Side-chain substitutions in a nanobody modelled against a Triticinae BTB domain protein

The starting design was a nanobody (VHH) of 122 residues, modelled against a largely helical surface of a BTB domain-containing protein from Triticinae. All structures and effects on binding described here were computational predictions, and none was measured. Residues are numbered sequentially along each chain, without an antibody numbering scheme.

Target sequence: MQPAVFRALLHFIYTDSLPGGEDEDTEMAQLLLVAADRYAMERLKLVCQSILCKDLNVDTVATTLALADQHNCDELKDGCLEFIEISDTNAMDDVVATQGFKDLKVTCPSLIVDALEKRRKFRKA

Starting design: QVQLQESGGGLVQPGGSLTLSCAASGYTGGIPTMGWFRQAPGKENEGVAAINYSGTTITYADSVKGRFTISRDNAKDTVYLRMNSLKPEDTAIYYCASGYALRLYLGFVHYWGQGTQVTVSS

Structure prediction before any mutation:
């Protein structure tokens, strides 16, 4: 565990908040999510999910979806799937081009199917 | 730039009804989960209701279940809160909110509206 992650965990235990609040760095929020899942810190796990949902973009969404599935983060998973569902064609082309999306096609193709089915409903409109 | 604009607030007697609207603009593509929060004088923000893009997931605060109904019209990019059987404790500024997987706690809000006042008084 990185010293900065451990320090943030201690801060949360004593204050029920993160040092960066809602502006916590995306990489830090991911590391804290993994730690919170490992140590069953359900409130911190939820806080990390909310930060990561705010930071969703075409470059991060596929990697974040994989992380959410891996750590049973239902809220974050829903956020990633909603992001993909409502993305326009240009944004979706950018998502598909990411390494995170290419990795998902290999590691968890069912997540890809879920995302594409949600988009199919949006695009009929 | 994303903007959320509430309307439909006002003064109403206990037991009355009111419908709030929130029009969203500035999104590219569809609009993620939308919802309503409220802040009574001297109180913290409270989540009221949320509805996801497809309308398949709807959440209500316990204090409003059975009285309030959230709905959305994606063709108009608008969310509605129909409030029935209003009580004095429903008096608050009501804020429209939007965010991916928005929940009734504040952490999932990306964008806020300016708020609309609802006053329930005898």
């Amino acid at each position: 565990m990185q010293p900065a992650v451990f320090r943030a965990l201690l801060h949360f235990i004593y204050t029920d908040s993160l040092p960066g609040g809602e502006d916590e760095d995306t990489e830090m929020a991911q590391l804290l999510l993994v730690a919170a899942d490992r140590y069953a810190m359900e409130r911190l796990k939820l806080v990390c999910q909310s930060i990561l949902c705010k930071d969703l973009n075409v470059d991060t969404v596929a990697t974040t979806l994989a992380l959410a599935d891996q750590h049973n983060c239902d809220e974050l998973k829903d956020g990633c799937l909603e992001f993909i569902e409502i993305s326009d064609t240009n944004a979706m082309d950018d998502v598909v081009a990411t390494q995170g999306f290419k990795d998902l096609k290999v590691t968890c193709p069912s997540l890809i199917v879920d995302a594409l089915e949600k988009r199919r409903k949006f695009r009929k409109a | 730039q994303v903007q959320l604009q509430e309307s439909g607030g006002g003064l109403v007697q206990p037991g009355g009804s009111l419908t709030l609207s929130c029009a969203a603009s500035g999104y590219t593509g569809g609009i993620p989960t939308m919802g309503w929060f409220r802040q009574a004088p001297g109180k913290e923000n409270e989540g009221v209701a949320a509805i996801n893009y497809s309308g398949t997931t709807i959440t209500y605060a316990d204090s409003v279940k059975g009285r309030f109904t959230i709905s959305r019209d994606n063709a108009k990019d608008t969310v509605y809160l129909r409030m029935n059987s209003l009580k004095p404790e429903d008096t608050a500024i009501y804020y429209c909110a939007s965010g991916y997987a928005l929940r009734l706690y504040l952490g999932f809000v990306h964008y806020w509206g300016q708020g609309t006042q609802v006053t329930v008084s005898s």

The binder used all three CDR loops. In CDR1 and CDR2, Gly30, Pro32, Thr33 and Tyr53 gathered around the target's Glu82 and Ile86. In CDR3, Tyr100 lay in a mostly hydrophobic patch beside them, Ala101 and Arg103 met the target's Asp78, Tyr105 and Phe108 reached the helix bearing Leu46, and His110 rested against the target's Lys54. Each variant carried two substitutions in the binder and was made from the best design so far, here called the working design.

(1) The first variant combined Gly30Phe and Arg103Thr. Gly30 had shared a backbone hydrogen bond with the target's Ile86, and Arg103 a salt bridge with Asp78. Set against the working design, the variant was predicted to bind less well and was discarded. Phe30 lay against the target's Ile86 and Phe122, but Thr103 found no stable partner and the binder's Tyr53 left Ile86. The added hydrophobic contact probably did not repay the lost polar bonds.

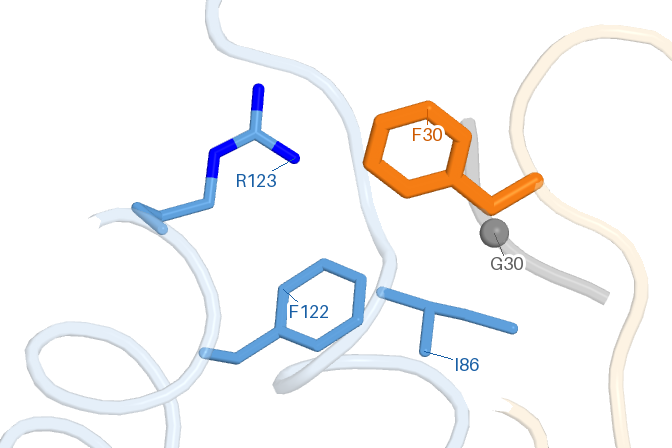
Gly30Phe beside the target's Ile86, Phe122 and Arg123, with the old side chain gray, the new one orange and target residues blue. The close-ups each come from a single predicted structure, whose polar contacts are dashed; the text counts only contacts that most of the models share.

(2) Ile31Arg was paired with Tyr100Leu. Ile31 had only grazed the target's Ile86, whereas Tyr100 had spanned Leu56, Gly79, Glu82, Phe83 and Ile86. The predicted outcome was a large loss of binding. Arg31 remained peripheral, and Leu100 reached only the target's Glu82 and Phe83, suggesting that leucine was too small to cover the patch.

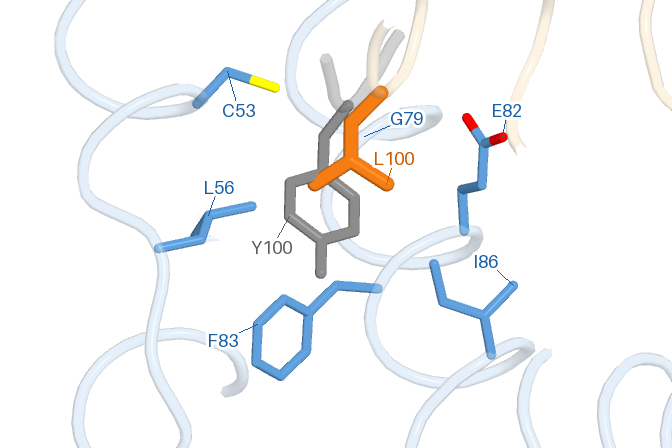
Tyr100Leu among the target's Leu56, Gly79, Glu82, Phe83 and Ile86.

(3) Thr33Val and Tyr100Ser altered the threonine that hydrogen-bonded to the target's Glu82 through both backbone and side chain, and the tyrosine lying over Phe83 and its neighbors. The variant was classed as strongly reducing predicted affinity. It could not be placed reliably on the target. Valine lacks threonine's hydroxyl and serine lacks tyrosine's ring, so either change could have removed an anchor.

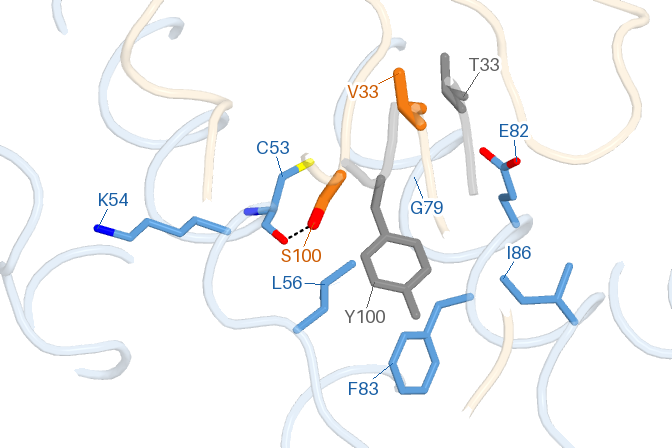
Tyr100Ser and Thr33Val with the target's Leu56, Glu82, Phe83 and Ile86.

(4) Gly30Tyr and Tyr105Lys replaced the glycine bonded to the backbone of the target's Ile86 and the ring resting on Leu46. Weaker binding was computed. Tyr30 touched Ile86, and Lys105 formed a salt bridge with the target's Glu75. The binder shifted, gaining contacts with the target's Cys53, Asp74 and Glu85, while its Pro32 left Ile86 and its Tyr100 left Phe83 and Ile86. The new interactions apparently did not make up for the disturbed hydrophobic packing.

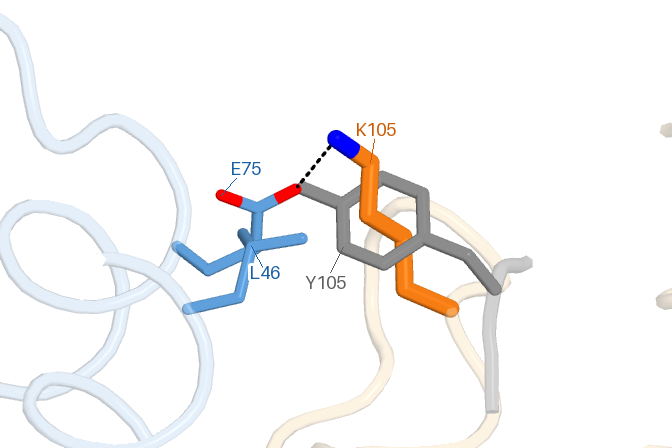
Tyr105Lys near the target's Leu46 and Glu75, with the old binder laid onto the new pose.

(5) Gly29Asp accompanied Thr33Leu. Gly29 had brushed the target's Ile86, and Thr33 had been hydrogen-bonded to Glu82. Compared with the working design, predicted binding was far inferior, and no dependable binding mode emerged. Leucine could not supply the side-chain hydrogen bond, and aspartate may have been unwelcome near an acidic stretch of the target.

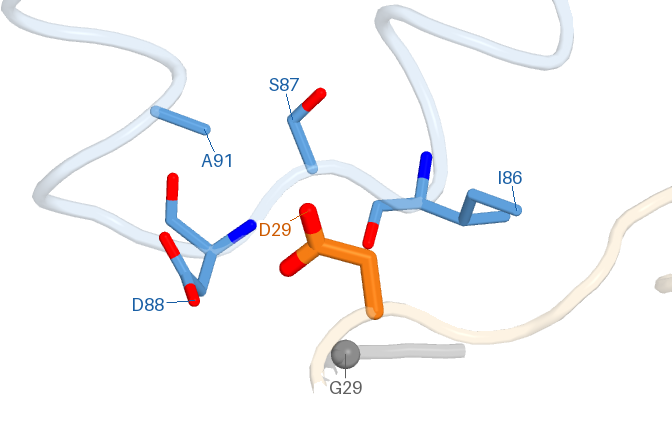
Gly29Asp near the target's Ile86, Ser87 and Asp88, with the variant laid onto the earlier design's pose.

(6) Ser54Ala and Tyr100Lys changed a CDR2 serine in marginal contact with the target's Glu85 and the tyrosine between Leu56 and Ile86. The modelled result was a severe loss of binding, with the binder's position left uncertain. Since the serine had made so little contact, the likelier cause was a flexible, charged chain replacing the ring in a mostly nonpolar site.

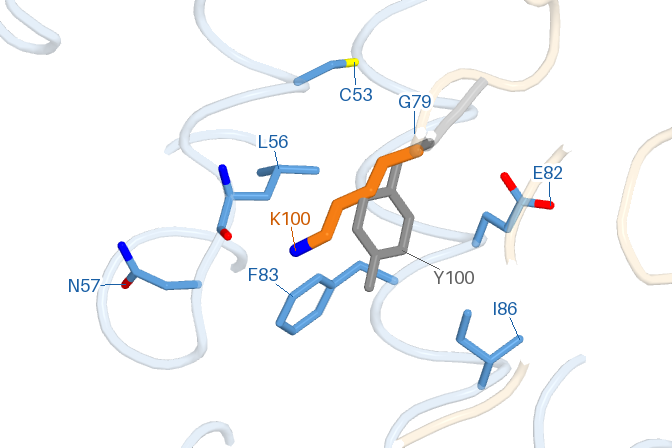
Tyr100Lys near the target's Leu56, Glu82, Phe83 and Ile86, with the variant laid onto the earlier design's pose.

(7) Pro32Tyr and Thr33His replaced adjacent CDR1 residues that had engaged the target's Ile86 and Glu82, respectively. The prediction placed this variant among those that sharply lowered affinity. No trustworthy complex was obtained. Both new side chains were bulkier and may have crowded the helix, and removing proline may also have loosened the loop.

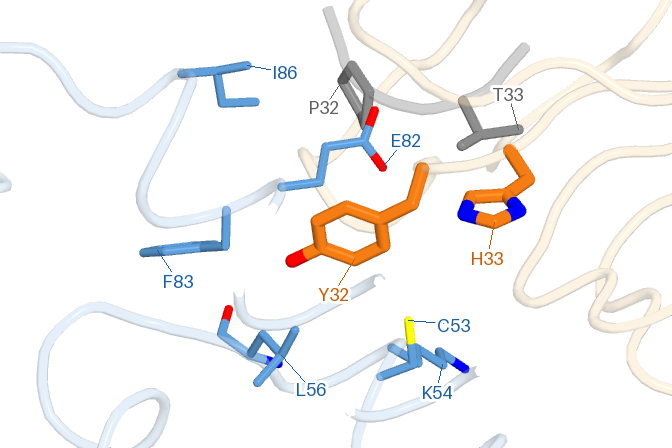
Pro32Tyr and Thr33His with the target's Glu82, Phe83 and Ile86.

(8) Tyr53Asp was combined with Tyr100Phe. Tyr53 had leaned on the target's Glu85 and Ile86 and bonded to Glu82 through its backbone, while Tyr100 had covered the patch around Phe83. Much weaker binding was computed, without a well-defined pose. Aspartate beside the target's glutamates would plausibly be repelled, although a cost from losing the Tyr100 hydroxyl could not be excluded.

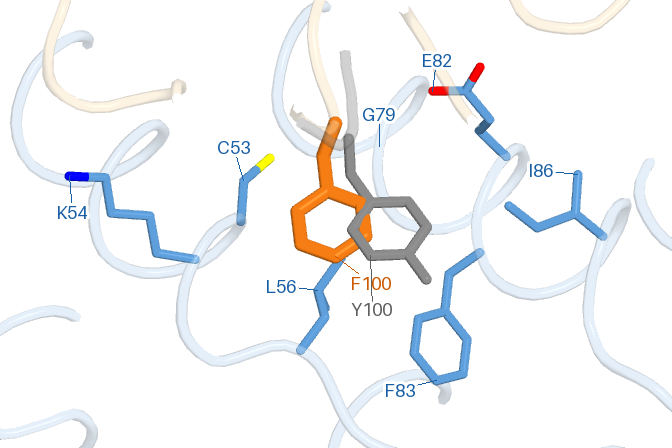
Tyr100Phe near the target's Leu56, Gly79, Glu82 and Phe83, with the variant laid onto the earlier design's pose.

(9) Tyr100Trp and Phe108Trp enlarged two CDR3 rings, the first lying by the target's Gly79 and Phe83, the second across Leu46, Gln49, Ser50, Cys53 and Glu75. Against the working design, binding was predicted to be much poorer. Most contacts survived, but Trp100 lost the target's Gly79, and both Trp108 and the binder's Tyr105 lost Leu46. The larger rings seemed to sit less closely on this surface.

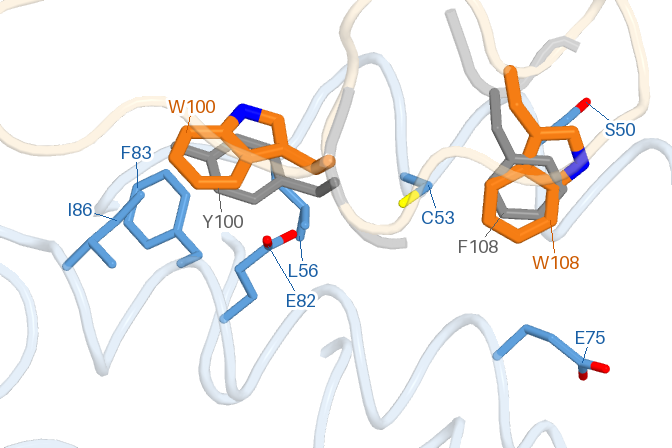
Tyr100Trp and Phe108Trp with the target's Ser50, Cys53, Leu56, Glu75 and Phe83.

(10) Gly30Asn and Tyr100Arg changed the glycine bonded to the target's Ile86 and the tyrosine stretching from Leu56 to Ile86. The expected consequence was a large drop in binding. Asn30 touched Ile86 without the backbone hydrogen bond, and Arg100 retained only the target's Phe83. Despite the nearby Glu82, arginine formed no salt bridge, so the lost packing appeared to go uncompensated.

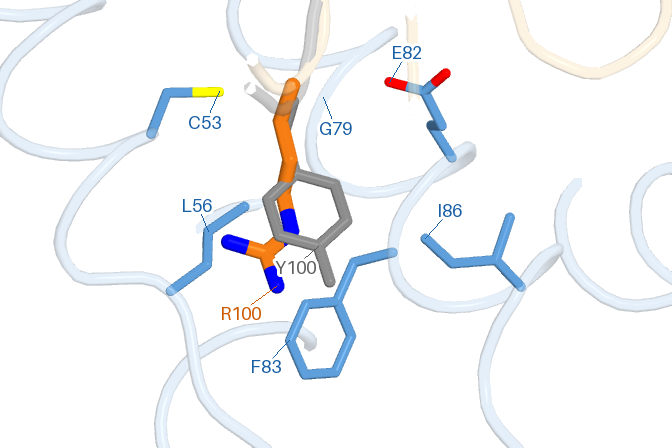
Tyr100Arg among the target's Leu56, Gly79, Glu82, Phe83 and Ile86.

(11) Ala101Gly was paired with Tyr105Phe. Ala101 had touched the target's Asp78 and bonded to Glu82 through its backbone, and Tyr105 had rested on Leu46. The variant was classed as enhancing predicted affinity and became the working design, carrying both substitutions forward. Gly101 only skimmed the target's Cys53, Glu75, Gly79 and Glu82, Phe105 kept Leu46, and the binder's Tyr53 gained packing against Glu82. The contacts did not clearly explain the gain. Glycine may have let the loop settle, or phenylalanine may have better suited the nonpolar leucine.

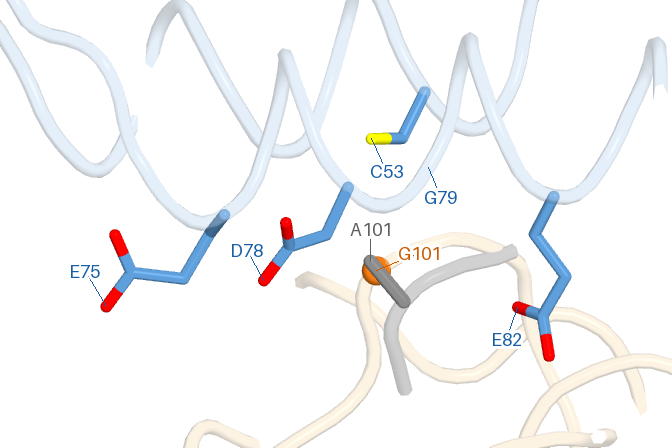
Ala101Gly near the target's Cys53, Glu75, Asp78, Gly79 and Glu82.

(12) Tyr53Phe and Phe108Leu came next. Tyr53 now lay against the target's Glu82, Ile86 and Phe122, and Phe108 still spanned Leu46, Gln49, Ser50, Cys53 and Glu75. Weaker binding was computed, and neither change was kept. Phe53 preserved the tyrosine's contacts and added the target's Glu85, and the binder's Gly101 and Gly107 gained backbone hydrogen bonds. Leu108, however, reached only the target's Cys53 and Glu75, making its reduced coverage the more probable cause.

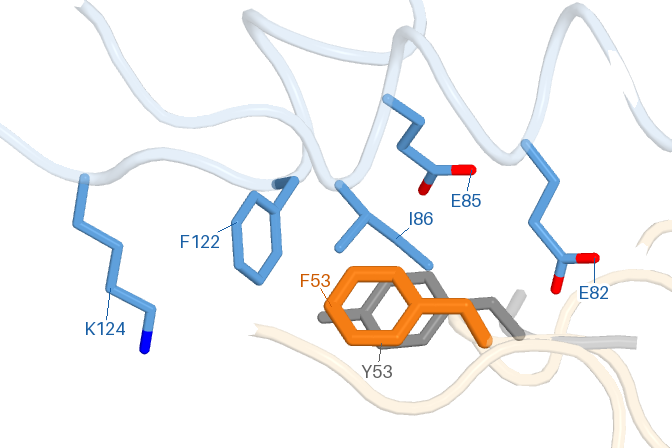
Tyr53Phe beside the target's Glu82, Glu85, Ile86 and Phe122.

(13) Pro32Arg and Phe108Ile replaced the proline on the target's Ile86 and the ring extending from Leu46 to Glu75. Relative to the working design, modelled binding was far inferior, and the binder found no convincing orientation. Branched isoleucine probably could not cover the ring's broad footprint, and arginine may have disrupted the compact CDR1 contact.

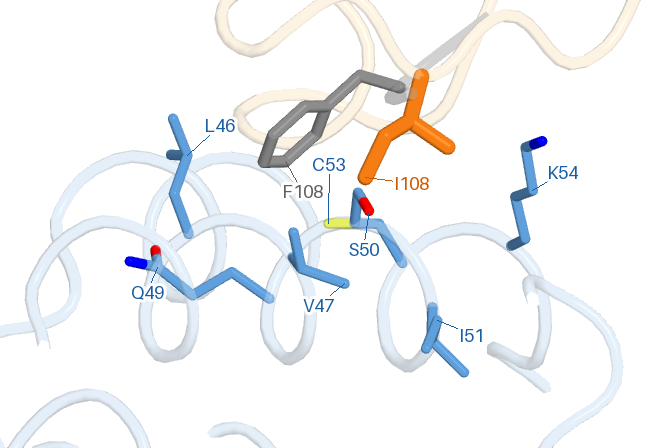
Phe108Ile near the target's Leu46, Gln49, Ser50 and Cys53, with the variant laid onto the earlier design's pose.

(14) Gly30Ala was combined with Tyr53Phe. In the working design, Gly30 merely grazed the target's Ile86 and Phe122, while Tyr53 contacted both and Glu82. The predicted outcome was a gain in binding, and this variant became the working design. Ala30 now sat against Ile86, and Phe53 kept the tyrosine's contacts, including the backbone hydrogen bond to Glu82. A small methyl group and a ring without a hydroxyl plausibly suited this hydrophobic corner, although their contributions were not separated.

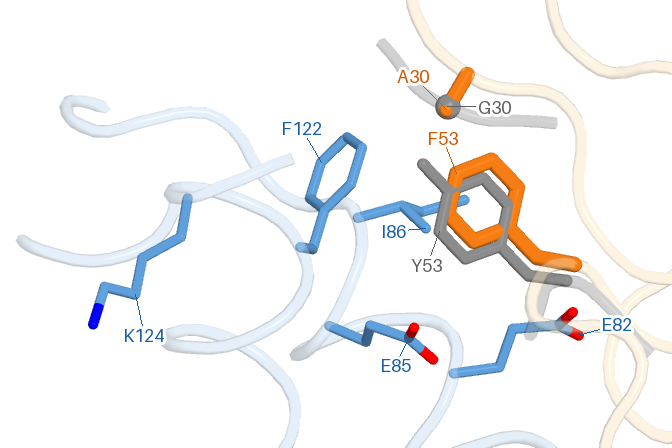
Tyr53Phe and Gly30Ala with the target's Glu82, Glu85, Ile86 and Phe122.

(15) Gly101Val and Arg103Lys altered the glycine lying lightly over the target's Gly79 and its neighbors, and the arginine that touched Glu75 and formed a salt bridge with Asp78. The variant was classed as greatly reducing predicted affinity and was discarded. No reliable pose was found. Valine may have been too bulky so near the helix, while lysine kept the charge but may have lacked arginine's reach and bonding geometry.

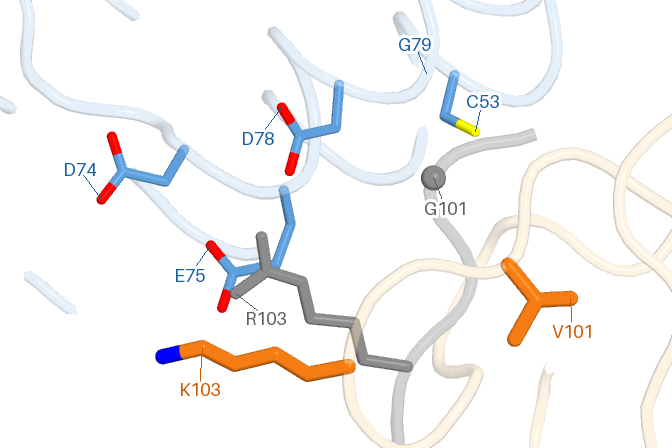
Arg103Lys and Gly101Val with the target's Glu75, Asp78 and Gly79.

The best design overall was variant 14, which carried Gly30Ala, Tyr53Phe, Ala101Gly and Tyr105Phe. It was predicted to bind far better than the starting design, with a confidently modelled interface in which Phe105 lay against the target's Leu46, Val47 and Ser50.

Final design: QVQLQESGGGLVQPGGSLTLSCAASGYTGAIPTMGWFRQAPGKENEGVAAINFSGTTITYADSVKGRFTISRDNAKDTVYLRMNSLKPEDTAIYYCASGYGLRLFLGFVHYWGQGTQVTVSS

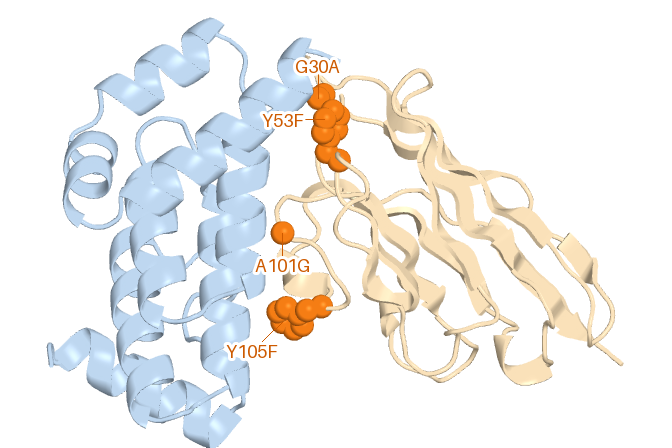
The whole final complex, with the target pale blue, the binder pale orange and the side chains that differ from the start as orange spheres.

Because substitutions always came in pairs, the preferences at single positions remained inferences. The predictions favored a binder with tyrosine at position 100 covering the target's Leu56, Gly79, Phe83 and Ile86, and phenylalanines at 105 and 108 along the helix from Leu46 to Cys53. Around the target's Ile86 and Phe122, they favored compact Ala30 and Pro32 with aromatic Phe53. The polar anchors to preserve were Thr33, hydrogen-bonded to the target's Glu82, and Arg103, paired with Asp78, with glycine at 101 leaving room beside the helix. The predictions argued against replacing Tyr100 or Thr33, changing the ring at 108, adding bulk at 30, 32 or 101, and putting charges in place of the rings at 53 and 105.